# Nanobody designs against GMP synthase

The target is GMP synthase (glutamine-hydrolyzing).

Target sequence: MKPLKELFKDEVRKIGLELGLPYDMLYRHPFPGPGLGVRVLGEVKKEYCDLLRRADAIFIEELRKADLYDKVSQAFTVFLPVRSVGVMGDGRKYDWVVSLRAVETIDFMTAHWAHLPYDFLGRVSNRIINEVNGISRVVYDISGKPPATIEWE

Starting nanobody, numbered sequentially along the chain: QVQLVESGGGLVQTGGSLRLSCAASGRTFNIRPMGWFRQAPGKEREFVSSIKWSDGRTFYANSVKGRFTISRDNAKNTVYLQMNSLKAEDTAVYYCAAHVTFEIYGGARSSINYWGQGTQVTVSS

All structures and binding outcomes here are computed predictions, not measurements.

## CDR3 and the target's surface

Q: The binder's Asn113 packs against target Phe108 and hydrogen-bonds to its backbone. How does Asn113→Leu compare with the starting design?

A: It is predicted to bind worse, so the starting sequence remains the working design. No reliable pose emerges. Leucine's side chain cannot form hydrogen bonds, which may explain the loss.

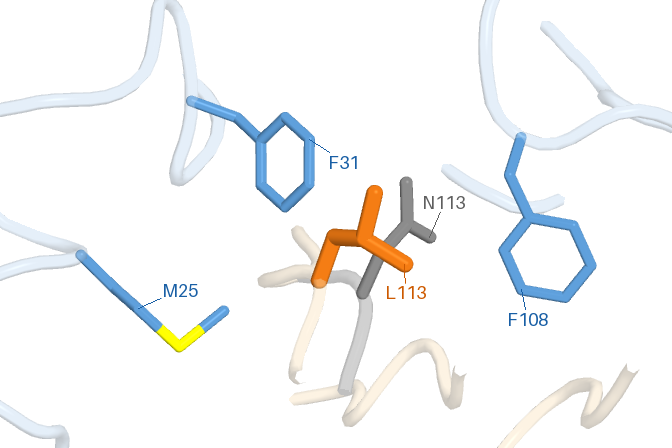
Asn113→Leu near target Met25, Phe31 and Phe108, with the old side chain gray, the new one orange and target residues blue. Dashes in these pictures mark polar contacts in a single prediction; a bond that most other predictions lack is treated as absent in the text.

Q: Binder Gly107 only grazes target Ile60 and Tyr69. What does Gly107→Asp do to affinity?

A: Predicted affinity decreases, and the binder's placement becomes uncertain. The loop may need glycine's flexibility, or a charge may be unwelcome beside the nonpolar target Ile60.

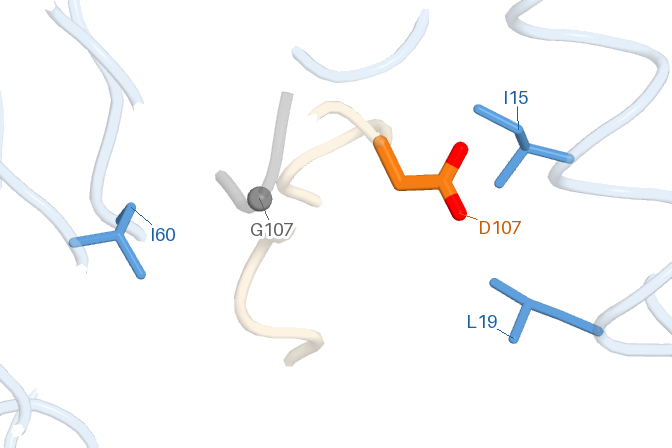
Gly107→Asp, overlaid on the earlier pose, with target Ile15, Leu19 and Ile60.

Q: Binder Thr101 rests on target Ser73, while binder Glu103 forms a salt bridge with target Arg64 and a hydrogen bond with target Tyr69. Should Thr101→Phe with Glu103→Lys be avoided?

A: Yes, modelled binding drops, leaving no dependable pose. Lysine would face an arginine of like charge, and phenylalanine may be too bulky, but their effects cannot be separated.

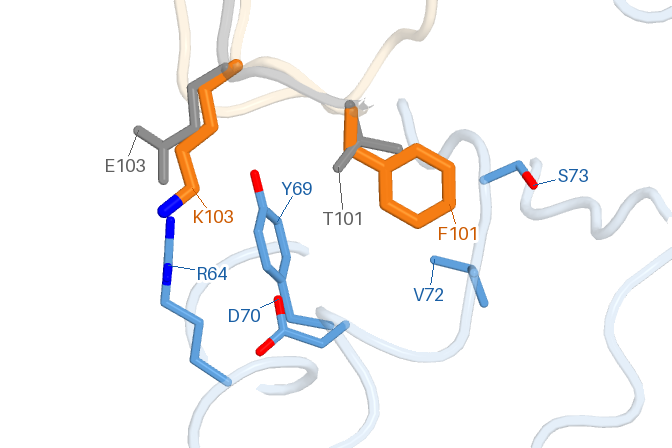
Thr101→Phe and Glu103→Lys, overlaid on the earlier pose, with target Arg64, Tyr69, Asp70, Val72 and Ser73.

## CDR2 and CDR3 around target Ile106 and Pro32

Q: Binder Phe59, in CDR2, lies against target Ile106, and binder Ile112, in CDR3, has no consistent partner. Which way does binding move with Phe59→Asp and Ile112→Asn?

A: It stays about flat in the prediction, and neither mutation is kept. Asp59 still touches target Ile106, and Asn112 meets target Pro32. Binder Tyr105 gains contact with target Met25, while binder Ser50 loses its packing on target Phe108. The aromatic ring at 59 seems dispensable, though the two mutations could offset each other.

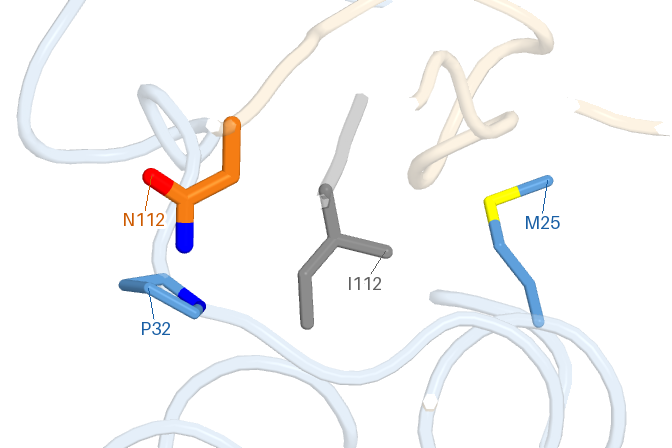
Ile112→Asn with target Met25 and Pro32.

Q: Binder Ser111 brushes target Pro32, Ser73 and Gln74. Does Ser111→Arg gain or lose affinity?

A: It is expected to lose affinity, and no clear binding arrangement is found. The space between these target residues may suit only a short side chain.

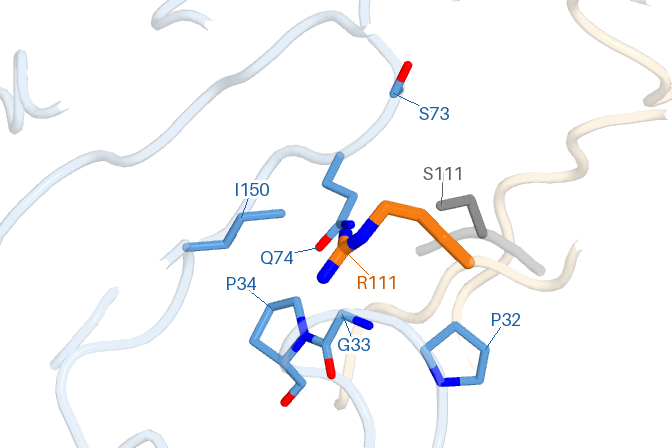
Ser111→Arg, overlaid on the earlier pose, with target Pro32, Gly33, Pro34, Ser73, Gln74 and Ile150.

Q: Binder Ser50 hydrogen-bonds to the backbone of target Ile106 and packs against target Phe108. Does Ser50→Phe make the binder less effective?

A: Yes, it is predicted to bind less effectively, without a trustworthy pose. Phenylalanine removes the hydroxyl and probably crowds the target loop that serine approaches so closely.

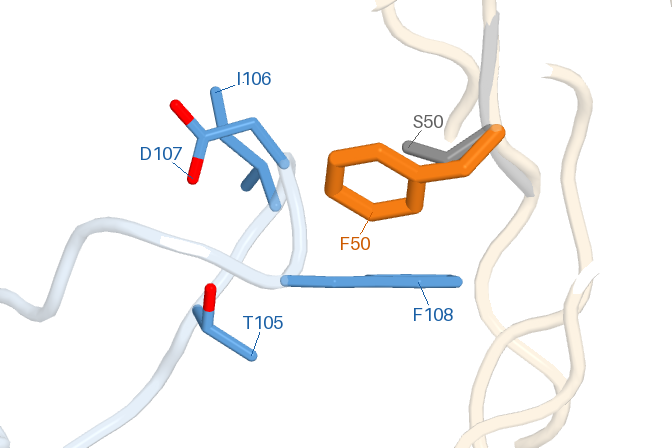
Ser50→Phe, overlaid on the earlier pose, with target Thr105, Ile106, Asp107 and Phe108.

## CDR3 along the target's helices and strand

Q: Binder Gly106 lightly touches target Asp56 and Ala57, and binder Ser111 sits by target Pro32, Ser73 and Gln74. How does Gly106→Ser with Ser111→Glu compare with the working design?

A: Its computed binding is worse, and the pose is unresolved. Long side chains of either charge have now featured in setbacks at 111, which fits a size limit, although losing Gly106 could also account for this result.

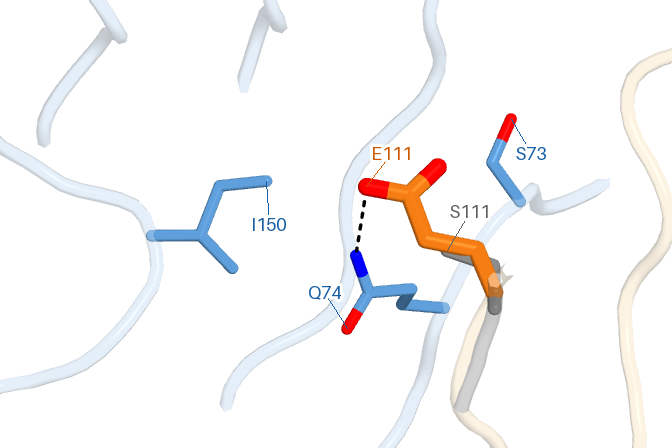
Ser111→Glu with target Ser73, Gln74 and Ile150.

Q: Binder Ala108 sits against target Phe76, and binder Asn113 holds the backbone of target Phe108. What is the effect of Ala108→Leu with Asn113→Tyr?

A: Modelled affinity decreases, with no convincing complex. Both replacements are larger, and the asparagine's amide is lost again. Either mutation could be responsible.

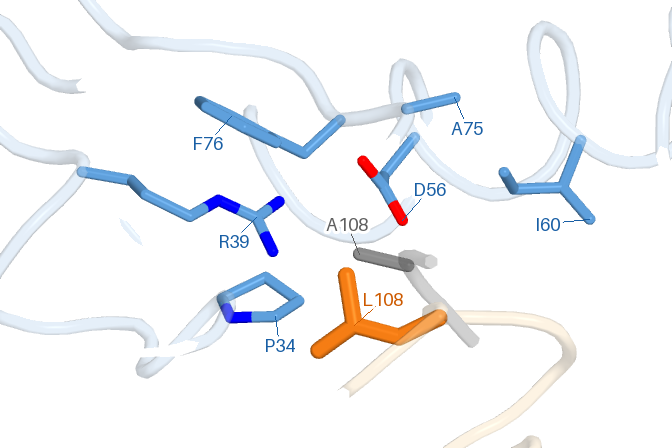
Ala108→Leu with target Pro34, Arg39, Asp56, Ile60, Ala75 and Phe76.

Q: Binder Glu103 pairs with target Arg64 and Tyr69. Should Glu103→Asp be avoided?

A: Yes, predicted binding drops and the pose becomes unreliable. Aspartate keeps the charge but is one carbon shorter, so this site probably requires glutamate's reach as well as its charge.

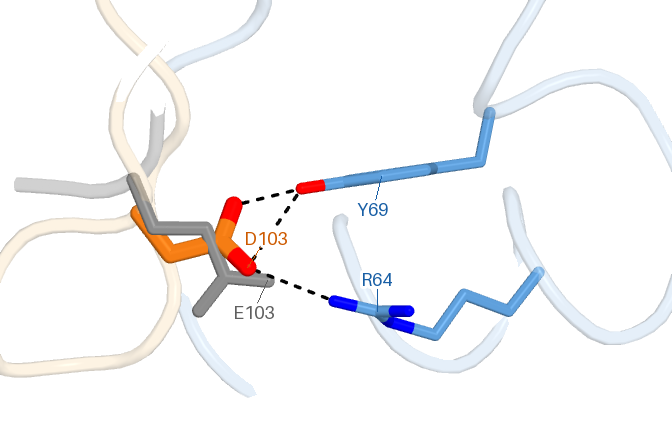
Glu103→Asp with target Arg64 and Tyr69.

## Around the target's Glu104–Phe108 loop

Q: Binder Arg57, in CDR2, makes only glancing contact with target Glu104. Where does Arg57→Ala take binding?

A: Essentially nowhere in the prediction, and the mutation is not carried forward. Ala57 has no lasting target contact, the pose shifts, and binder Ser111 gains a hydrogen bond to target Ser73. Despite the opposite charge nearby, the arginine apparently contributes little.

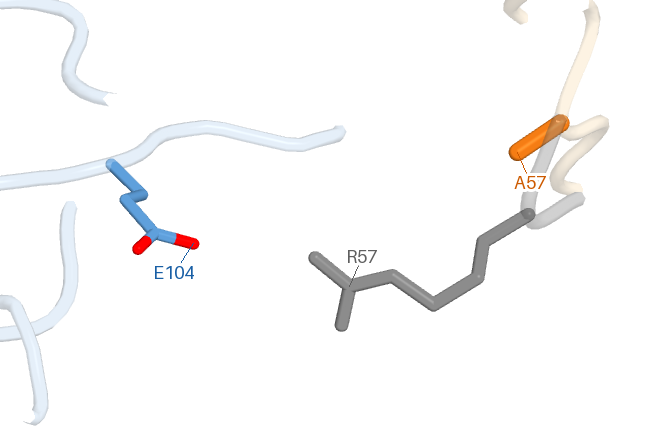
Arg57→Ala with target Glu104.

Q: Binder Gly35, in CDR1, skims target Phe108, and binder Ala97, in CDR3, packs against it. Does Gly35→Met with Ala97→Met gain or lose affinity?

A: The pair loses predicted affinity and yields no settled pose. Two methionines may fill the room that the target's ring needs, though neither is tested alone.

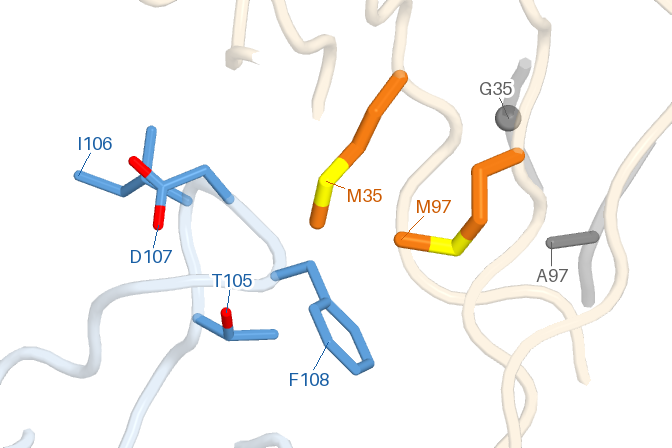
Gly35→Met and Ala97→Met with target Thr105, Ile106, Asp107 and Phe108.

Q: Binder Pro33, in CDR1, also packs against target Phe108. Does Pro33→Leu make the binder less effective?

A: No, it is predicted to bind far more effectively, and this becomes the working design. Leu33 keeps the contact with target Phe108 and adds target Thr105 and Ile106. Binder Tyr105 gains packing on target Arg53, while binder Ser50 loses its packing on target Phe108. Leucine's branched, nonpolar side chain probably covers this loop more fully than proline can.

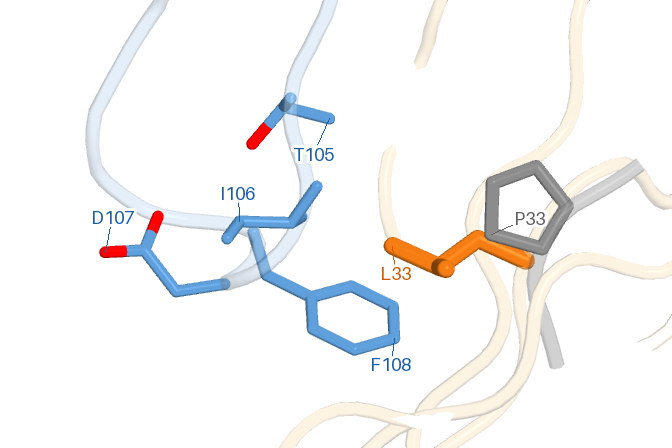
Pro33→Leu with target Thr105, Ile106, Asp107 and Phe108.

## CDR3 and CDR1 across the target's helices and loops

Q: In the Leu33 working design, binder Tyr105 packs against target Leu36 and Arg53 and hydrogen-bonds to that arginine. How does Tyr105→Glu compare?

A: It is expected to bind comparably, so tyrosine stays. Glu105 still touches target Leu36, forms a salt bridge with target Arg53, and hydrogen-bonds through its backbone to target Arg39. Binder Arg109 loses its packing on target Gln74. The new charge pair may simply replace what the ring provided.

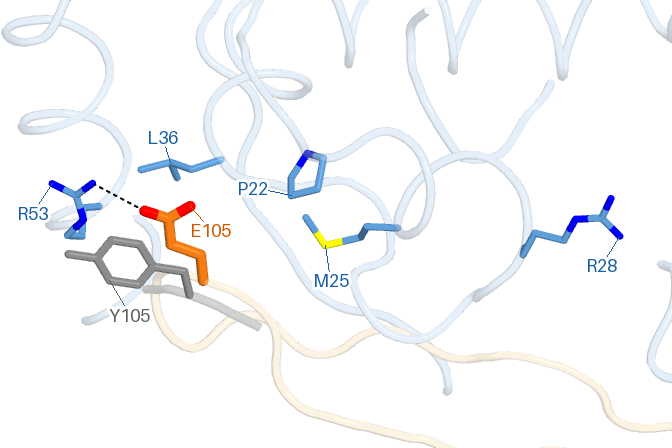
Tyr105→Glu with target Pro22, Met25, Arg28, Leu36 and Arg53.

Q: Binder Arg32, in CDR1, and Arg109, in CDR3, both form salt bridges with target Asp70. Arg109 also packs on target Tyr69, Gln74 and Ala75 and hydrogen-bonds to the backbones of target Tyr69, Val72 and Ala75. What do Arg32→Tyr and Arg109→Lys together do to affinity?

A: Predicted affinity increases greatly, and both mutations join Leu33 in the working design. Tyr32 hydrogen-bonds to the backbone of target Lys71 and packs against target Lys71, Val72, Ser73 and Thr105. Lys109 keeps the hydrogen bonds and the packing on target Tyr69 and Ala75, but not Gln74. Both salt bridges disappear, so they seem unnecessary. Tyrosine's broad contact is a plausible source of the gain, but neither mutation can be credited alone.

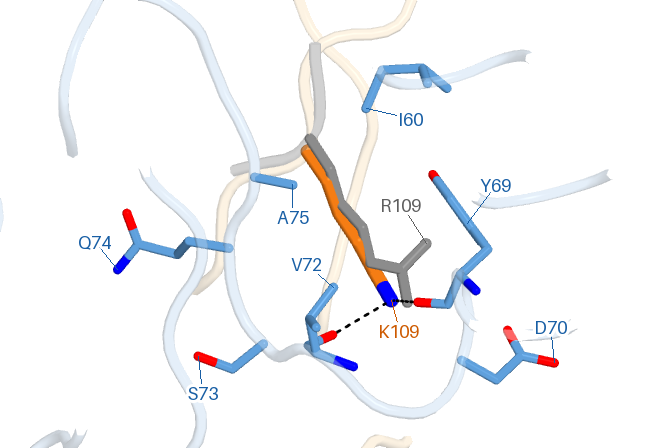
Arg109→Lys with target Ile60, Tyr69, Asp70, Val72, Ser73, Gln74 and Ala75.

Q: Binder Gly35 lies just within reach of target Phe108. Should Gly35→Asp be avoided?

A: Yes, computed binding drops sharply, and the working design stays as it is. Asp35 presses against target Asp107 and the pose shifts. Binder Leu33 loses its packing on target Phe108, binder His99 its packing on target Ser73, and binder Asn113 its hydrogen bond to target Phe108. New contacts from binder Ile104 to target Gly35 and binder Trp115 to target Phe108 do not compensate. Added bulk could explain both results at position 35, with charge repulsion probably contributing here.

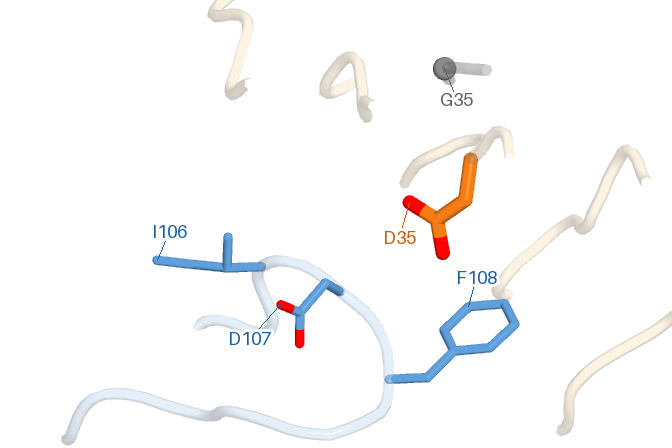
Gly35→Asp with target Ile106, Asp107 and Phe108.

## The whole interface

The best design carries Arg32→Tyr, Pro33→Leu and Arg109→Lys. It is predicted to bind far better than the starting design, with a confidently modelled interface.

Final sequence: QVQLVESGGGLVQTGGSLRLSCAASGRTFNIYLMGWFRQAPGKEREFVSSIKWSDGRTFYANSVKGRFTISRDNAKNTVYLQMNSLKAEDTAVYYCAAHVTFEIYGGAKSSINYWGQGTQVTVSS

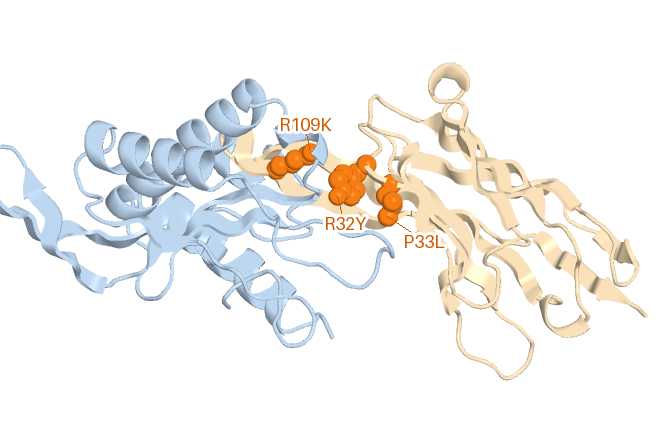
The final complex, with the target pale blue, the binder pale orange and the side chains that differ from the start shown as orange spheres.

The predictions favor a binder that encloses target Phe108, using Leu33, Phe37, Ala97, His99 and Asn113. Binder position 33 suits a branched nonpolar side chain that also covers target Thr105 and Ile106. Small residues are favored at binder position 35 and probably 97, while binder Ser50 and Asn113 supply hydrogen bonds to the target loop's backbone. Binder Lys52 adds a salt bridge to target Glu104.

Along target Tyr69 to Ala75, the favored combination is tyrosine at binder position 32 and lysine at 109, offering packing and hydrogen bonds to the backbone. Binder position 103 appears to need a full-length glutamate for target Arg64 and Tyr69. Binder position 105 accepts tyrosine or glutamate, and 57 tolerates alanine, as 59 and 112 tolerate a paired polar change.

The predictions argue against bulk at binder positions 50 and 111, aspartate at 35, 103 or 107, and leucine at 113. Enlarging binder Thr101, Gly106 or Ala108 is also suspect, though each is tested only alongside another mutation.